Mutating a nanobody against signal recognition particle 19 kDa protein

The target was the signal recognition particle 19 kDa protein from Thermoprotei, part of the machinery that directs newly made proteins to membranes. Its site comprised a β-strand, the loop following it and several neighbouring side chains.

Target sequence: MRNTQQRKIIIWPVYFDSRYPRKGGRRAPLSFSVENPSLDLIAKAARASGLKIIIDENSKHPKTWFDSKGRIIVYTDLKKSEVIKRIGRELRNICRKERKK

Starting binder, a nanobody of 124 residues: QVQLVESGGGLVQAGDSLTLSCAASGRTSSIATMGWFRQHPGKEREFVASIVLEFDETYYADSVKGRFTISRDDVKNMVYLQMNSLKPEDTAVYYCAALLEYIYTPDSSKYDYWGQGTQVTVSS

Here is the predicted structure of the unmutated complex.
Amino acid sequence: MRNTQQRKIIIWPVYFDSRYPRKGGRRAPLSFSVENPSLDLIAKAARASGLKIIIDENSKHPKTWFDSKGRIIVYTDLKKSEVIKRIGRELRNICRKERKK
Amino acid sequence: QVQLVESGGGLVQAGDSLTLSCAASGRTSSIATMGWFRQHPGKEREFVASIVLEFDETYYADSVKGRFTISRDDVKNMVYLQMNSLKPEDTAVYYCAALLEYIYTPDSSKYDYWGQGTQVTVSS
């Protein structure tokens, strides 16, 4: 079954980048952020939270002149703030496992 | 464990239309993204079009936008490339390719499964 009425929510890796203040593009709290997160890491976290996503490796932000990392397109009825929280929680879980290893 | 077979290539004249088909077999339920690439003589494969199957999201190279349309038939496990207003510079071997992830990328090295290719020749 295809759900074409779900919202498309755009998620950029900078939303979870602990190097930036919120005014600089971060949207997740620092406790849900990591340093310079890759697109693959964000995608892994999104899948782990049960979100339906497309990984878009080619899109560049119109106003960014630095290396663009692409973006994630999330298909959901959730609000964007909830999507960010779920991804951030899974990012933290992934980082805890990597540190213990 | 996924097999892809292209068909529908041939010799046509500039301005003609042509439809390429890609039949998928094997573990087709694992396929998340299908794409078309083409290879001009002596050049690397270049992205033409792709479709992310669950979402019906389509992507096109700028050089084919408005002329080519990618579509699919889930019942037959087929993906199609409708090519309209063909030009001599569209002459190439066209490859069907597949990914097991919901990804848009023009990078051919990211695709896991490939067909054998079908020749399209457009004479002026």

Residues are numbered sequentially along each chain, not by an antibody scheme. Initially, the binder's CDR3 loop formed backbone hydrogen bonds with target I55 and E57, while CDR2 covered target I54 and Y75. All structures and binding outcomes were computed, and none was measured. Each round mutated the reference, meaning the best design so far.

1. Y59K replaced a CDR2 tyrosine that grazed target I54 and I73. The mutation likely disfavored complex formation and was discarded. The variant could not be placed reliably on the target, but a charge may have been unwelcome beside two isoleucines.

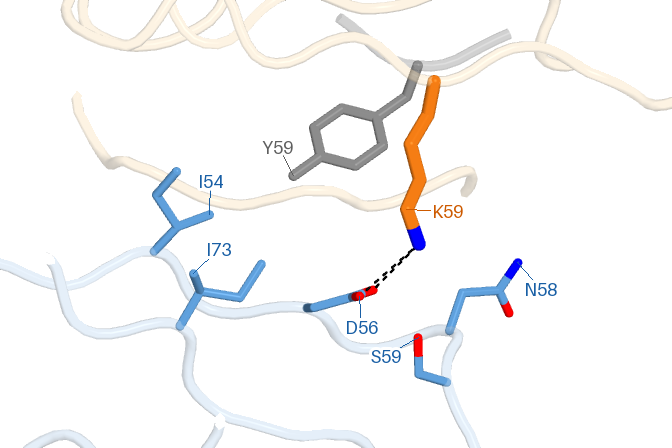
Binder Y59K, with the old side chain gray, the new one orange and target residues, including I54 and I73, blue. Dashes in these pictures mark polar contacts in a single prediction; only those that persist from model to model count as bonds in the text.

2. F55I+I103L changed a CDR2 phenylalanine lying against target K52, I53, I54 and Y75, and a CDR3 isoleucine against target I55 and E57. The variant was expected to fall far short of the reference in binding and was dropped. No dependable model of the complex emerged, and neither mutation could be blamed individually.

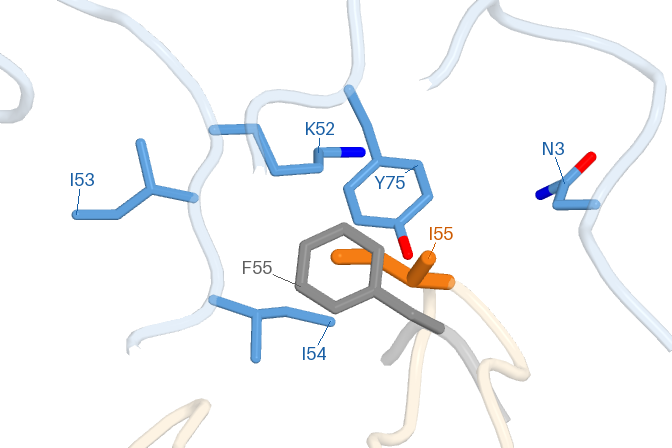
Binder F55I beside target K52, I53, I54 and Y75.

3. F55R+I103V altered the same two residues, which rested on adjoining parts of the target strand. In silico, affinity declined sharply, and the reference stood. The binding geometry was uncertain. Arginine may have suited a largely nonpolar patch beside target K52 poorly, although its effect was not isolated.

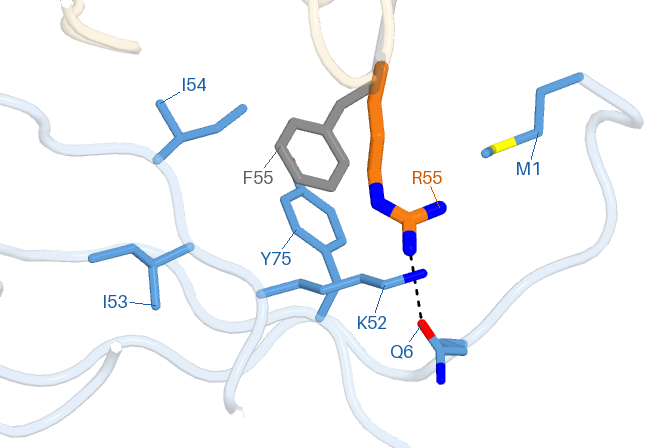
Binder F55R with target K52, I53, I54 and Y75.

4. E57R reversed the charge of a binder glutamate that formed a salt bridge with target K8, contacted target I54 and Y75, and hydrogen-bonded to the latter. It was predicted to reduce affinity greatly and was rejected. No reliable pose was found, but exchanging attraction to K8 for repulsion was a plausible cause.

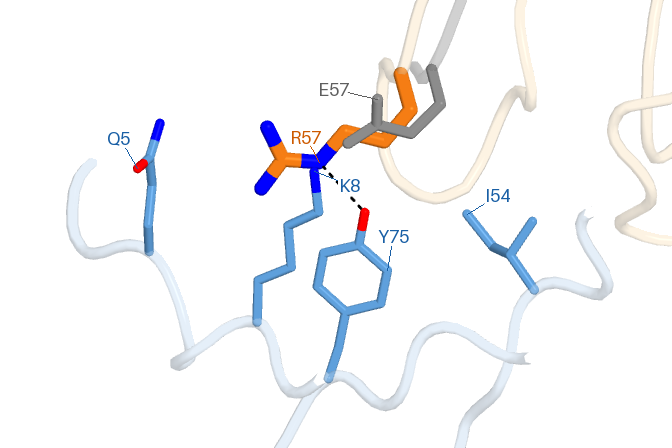
Binder E57R near target K8, I54 and Y75.

5. D56W replaced a CDR2 aspartate that had no consistent target contact. Modelled binding was about equivalent to that of the reference, which was retained. The tryptophan only brushed target M1, apparently adding little useful surface.

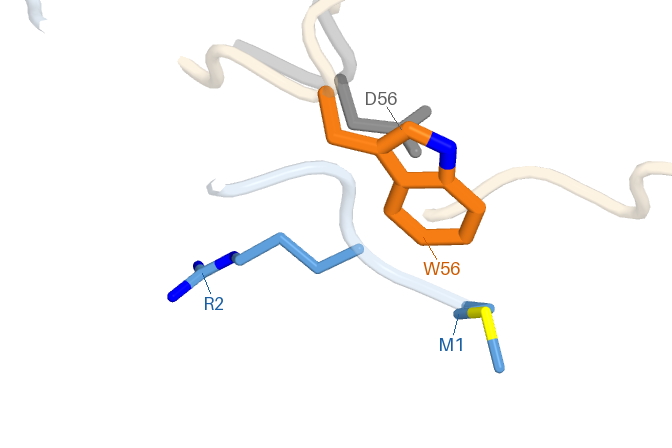
Binder D56W with target M1 and R2.

6. Y102N replaced a CDR3 tyrosine that lay against target I54 and shared a backbone hydrogen bond with target I55. The predicted effect on binding was strongly favorable, and the variant became the reference. Asparagine kept both contacts and added a hydrogen bond to the backbone of target I53. Its short amide probably extended the pairing along the strand by satisfying an exposed polar group.

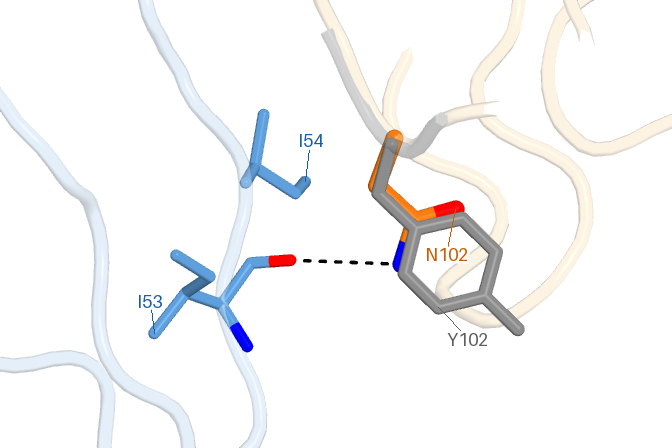
Binder Y102N alongside target I53 and I54.

7. E57Y removed the binder glutamate that paired with target K8 and contacted target I54 and Y75. It likely disfavored complex formation severely and was not kept. Tyrosine hydrogen-bonded to K8 and lay against target K8, I54 and I73, but the salt bridge and Y75 contacts vanished. Together with round 4, this suggested that the position needed its carboxylate.

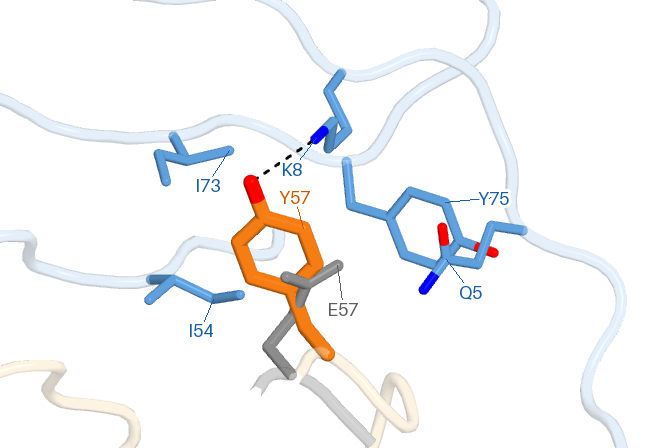
Binder E57Y among target K8, I54, I73 and Y75.

8. E54K+Y104L changed a binder glutamate that skimmed target K52 and a tyrosine that contacted target D56 and N58, hydrogen-bonding to N58. The variant was expected to bind less well than the reference and was set aside. Leucine preserved the tyrosine's backbone bonds to target I55 and E57, touched target I54 and made a backbone hydrogen bond with N58. Binder Y59 also reached N58, but the lysine found no steady partner and binder N102 lost its bond to target I53. That loss, or repulsion near K52, may have outweighed the gains.

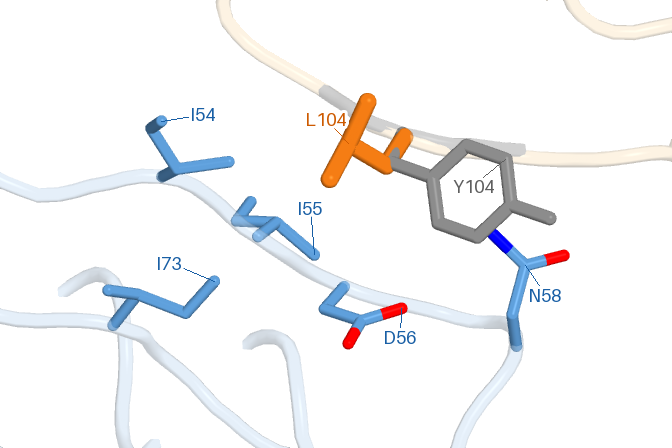
Binder Y104L with target I54, I55, D56 and N58.

9. K110R exchanged a CDR3 lysine that formed a salt bridge with target E57. Computed affinity improved, and the mutation joined the reference. Arginine kept the bridge and also lay against the glutamate. Its broad guanidinium group perhaps compensated for hydrogen bonds lost from binder Y104 to target N58 and from binder T105 to target E57.

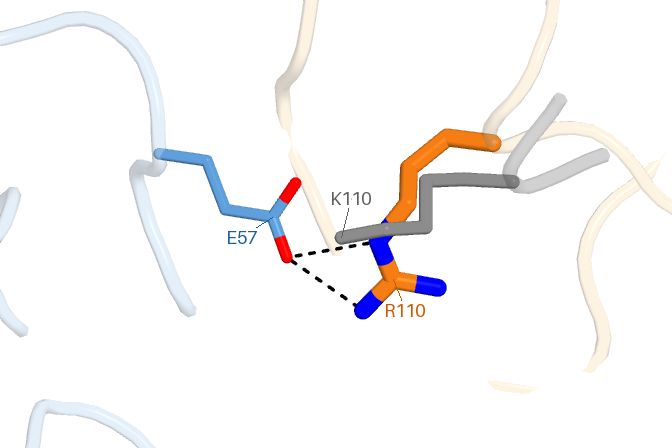
Binder K110R facing target E57.

10. I103R replaced the binder isoleucine resting on target I55 and E57. It was predicted to roughly preserve affinity, so the reference was unchanged. Arginine retained that packing and added salt bridges to target D40 and E57, while binder T105 regained its hydrogen bond. The cost of desolvating and ordering a long, charged side chain may have cancelled these gains.

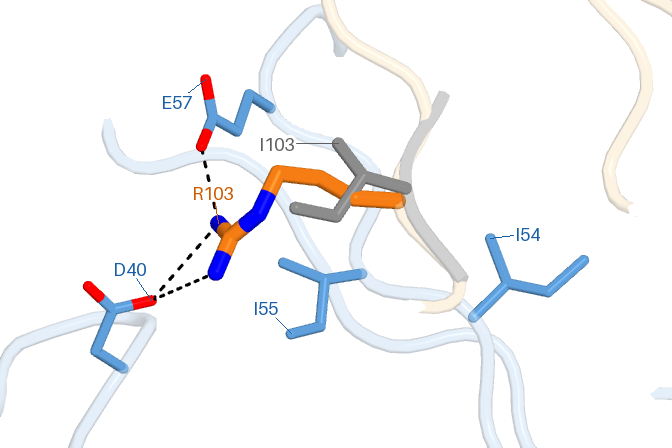
Binder I103R near target D40, I55 and E57.

11. F55M+N102W changed the binder phenylalanine covering target K52, I54 and Y75, and the asparagine bonded to target I53. Predicted binding was weaker than that of the reference, and the pair was discarded. Methionine kept the packing and added I53, while binder E54 formed a salt bridge with K52 and binder E57 settled against Y75. Tryptophan, however, retained only the backbone bond to target I55, making position 102 the likelier source of the decline.

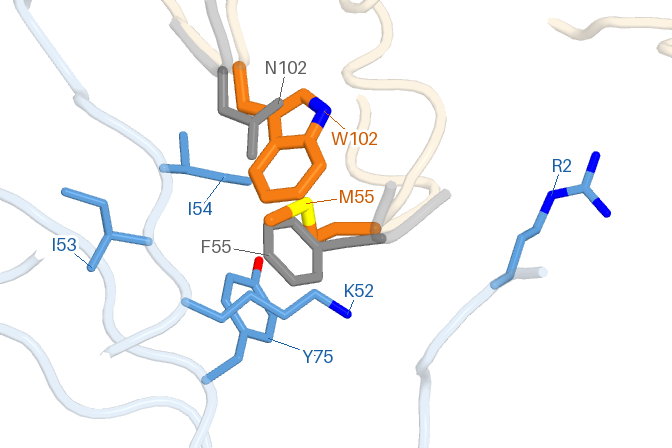
Binder F55M+N102W with target K52, I53, I54 and Y75.

12. L53Q+N102I replaced a CDR2 leucine that grazed target R2, along with the asparagine contacting target I53, I54 and I55. The computed verdict was strongly unfavorable, and neither was kept. Glutamine made no stable contact. Isoleucine held I54 and I55 but could not hydrogen-bond to I53, and binder E101 lost its salt bridge with target R47. The missing amide was again implicated, though not isolated.

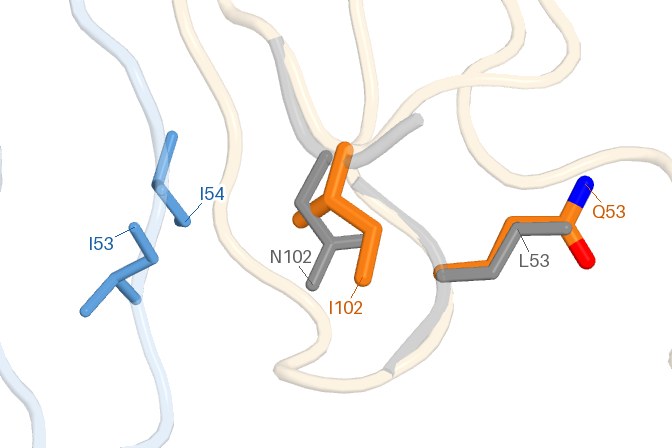
Binder L53Q+N102I with target I53 and I54.

13. I103V shortened the binder side chain lying on target I55 and E57. It likely left complex formation about unaffected and was not adopted. Valine made the same contacts, so the extra methyl group seemed dispensable. This also pointed to F55R as the main liability in round 3.

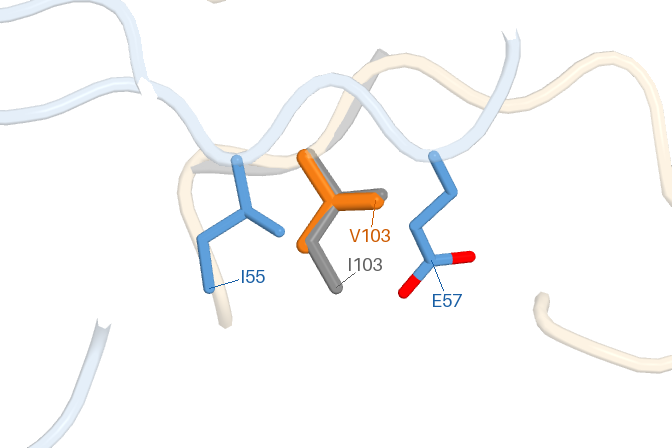
Binder I103V beside target I55 and E57.

14. Y59W+P106L changed the binder tyrosine that lightly touched target I54 and I73, and a CDR3 proline against target N58. The variant was expected to surpass the reference in binding and replaced it. Tryptophan packed against I54, leucine maintained the N58 contact, and binder T105 recovered its hydrogen bond to target E57. The larger ring plausibly covered the nonpolar surface better, but either mutation could have supplied the benefit.

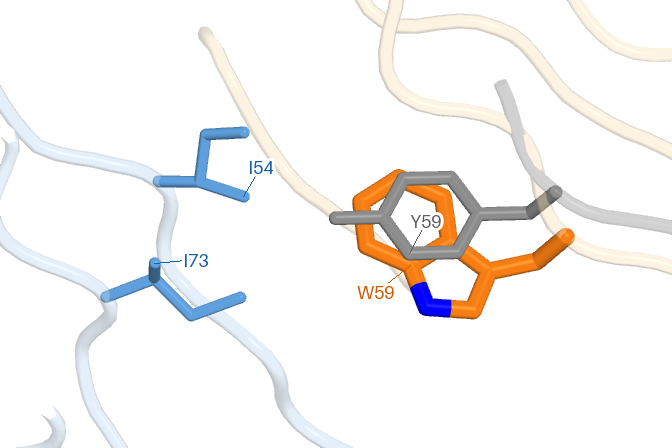
Binder Y59W next to target I54 and I73.

15. F55M+I103R replaced the binder phenylalanine on target K52, I54 and Y75, and the isoleucine on target I55 and E57. In silico, affinity was on par with the reference, which stayed. Both kept their packing, methionine adding target I53 and arginine bridging to target D40 and E57. Binder E54 gained contact with K52, while binder R110 lost its packing against target E57. Since I103R alone had appeared neutral, methionine was probably tolerated too.

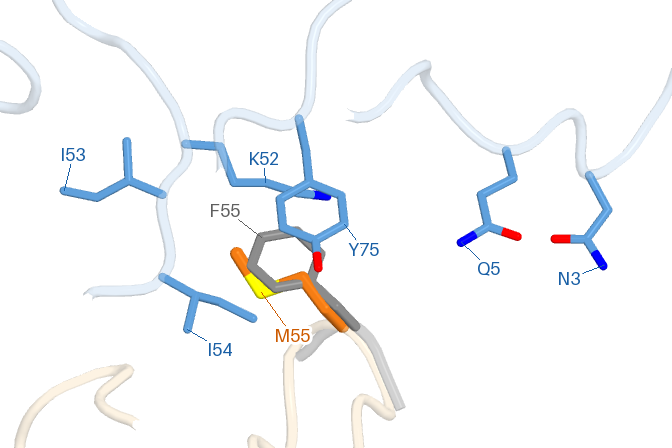
Binder F55M among target K52, I53, I54 and Y75.

16. V52L+F55I altered two CDR2 residues that met target I54, the phenylalanine also covering target K52 and Y75. The pair was predicted to reduce affinity greatly and was rejected. Both new residues touched I54, and isoleucine kept Y75 but lost K52, which formed a salt bridge with binder E54. Binder N102 lost its bond to target I53. Altered bulk and branching may have disturbed the fit along the strand.

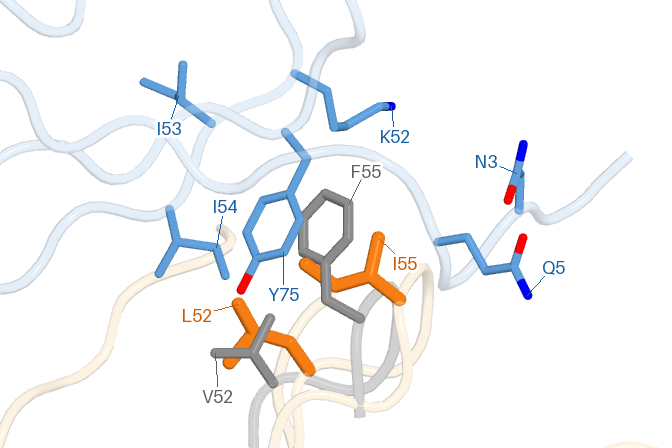
Binder V52L+F55I with target K52, I53, I54 and Y75.

The best design came from round 14 and carried Y59W+Y102N+P106L+K110R. It had a confidently modelled interface and was predicted to bind far better than the starting nanobody.

Final sequence: QVQLVESGGGLVQAGDSLTLSCAASGRTSSIATMGWFRQHPGKEREFVASIVLEFDETWYADSVKGRFTISRDDVKNMVYLQMNSLKPEDTAVYYCAALLENIYTLDSSRYDYWGQGTQVTVSS

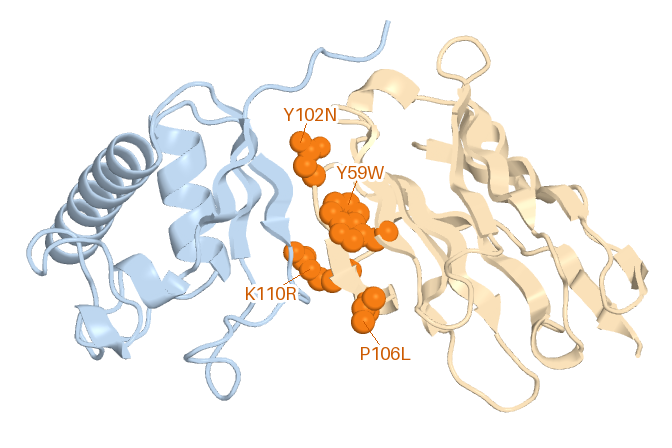
The final complex, with the target pale blue, the binder pale orange and the side chains that differ from the start as orange spheres.

The predictions favored a binder whose backbone at positions 102 and 104 paired with target I55 and E57. Asparagine at 102, adding a bond to the backbone of target I53, gave the largest predicted gain. Target I54 was covered by the nonpolar binder residues V52, F55 and W59, the last introduced together with L106 beside target N58. Complementary charges surrounded this core: binder E57 met target K8, binder R110 met target E57, and binder E101, never mutated, met target R47.

Binder position 103 accepted isoleucine, valine or arginine, and 55 apparently accepted methionine, but their additional contacts brought no predicted advantage. The predictions argued against removing the binder's carboxylate at 57 or placing lysine at 59. They also disfavored bulky or nonpolar residues at 102, isoleucine or arginine at 55, and E54K+Y104L, although most of that evidence came from paired mutations.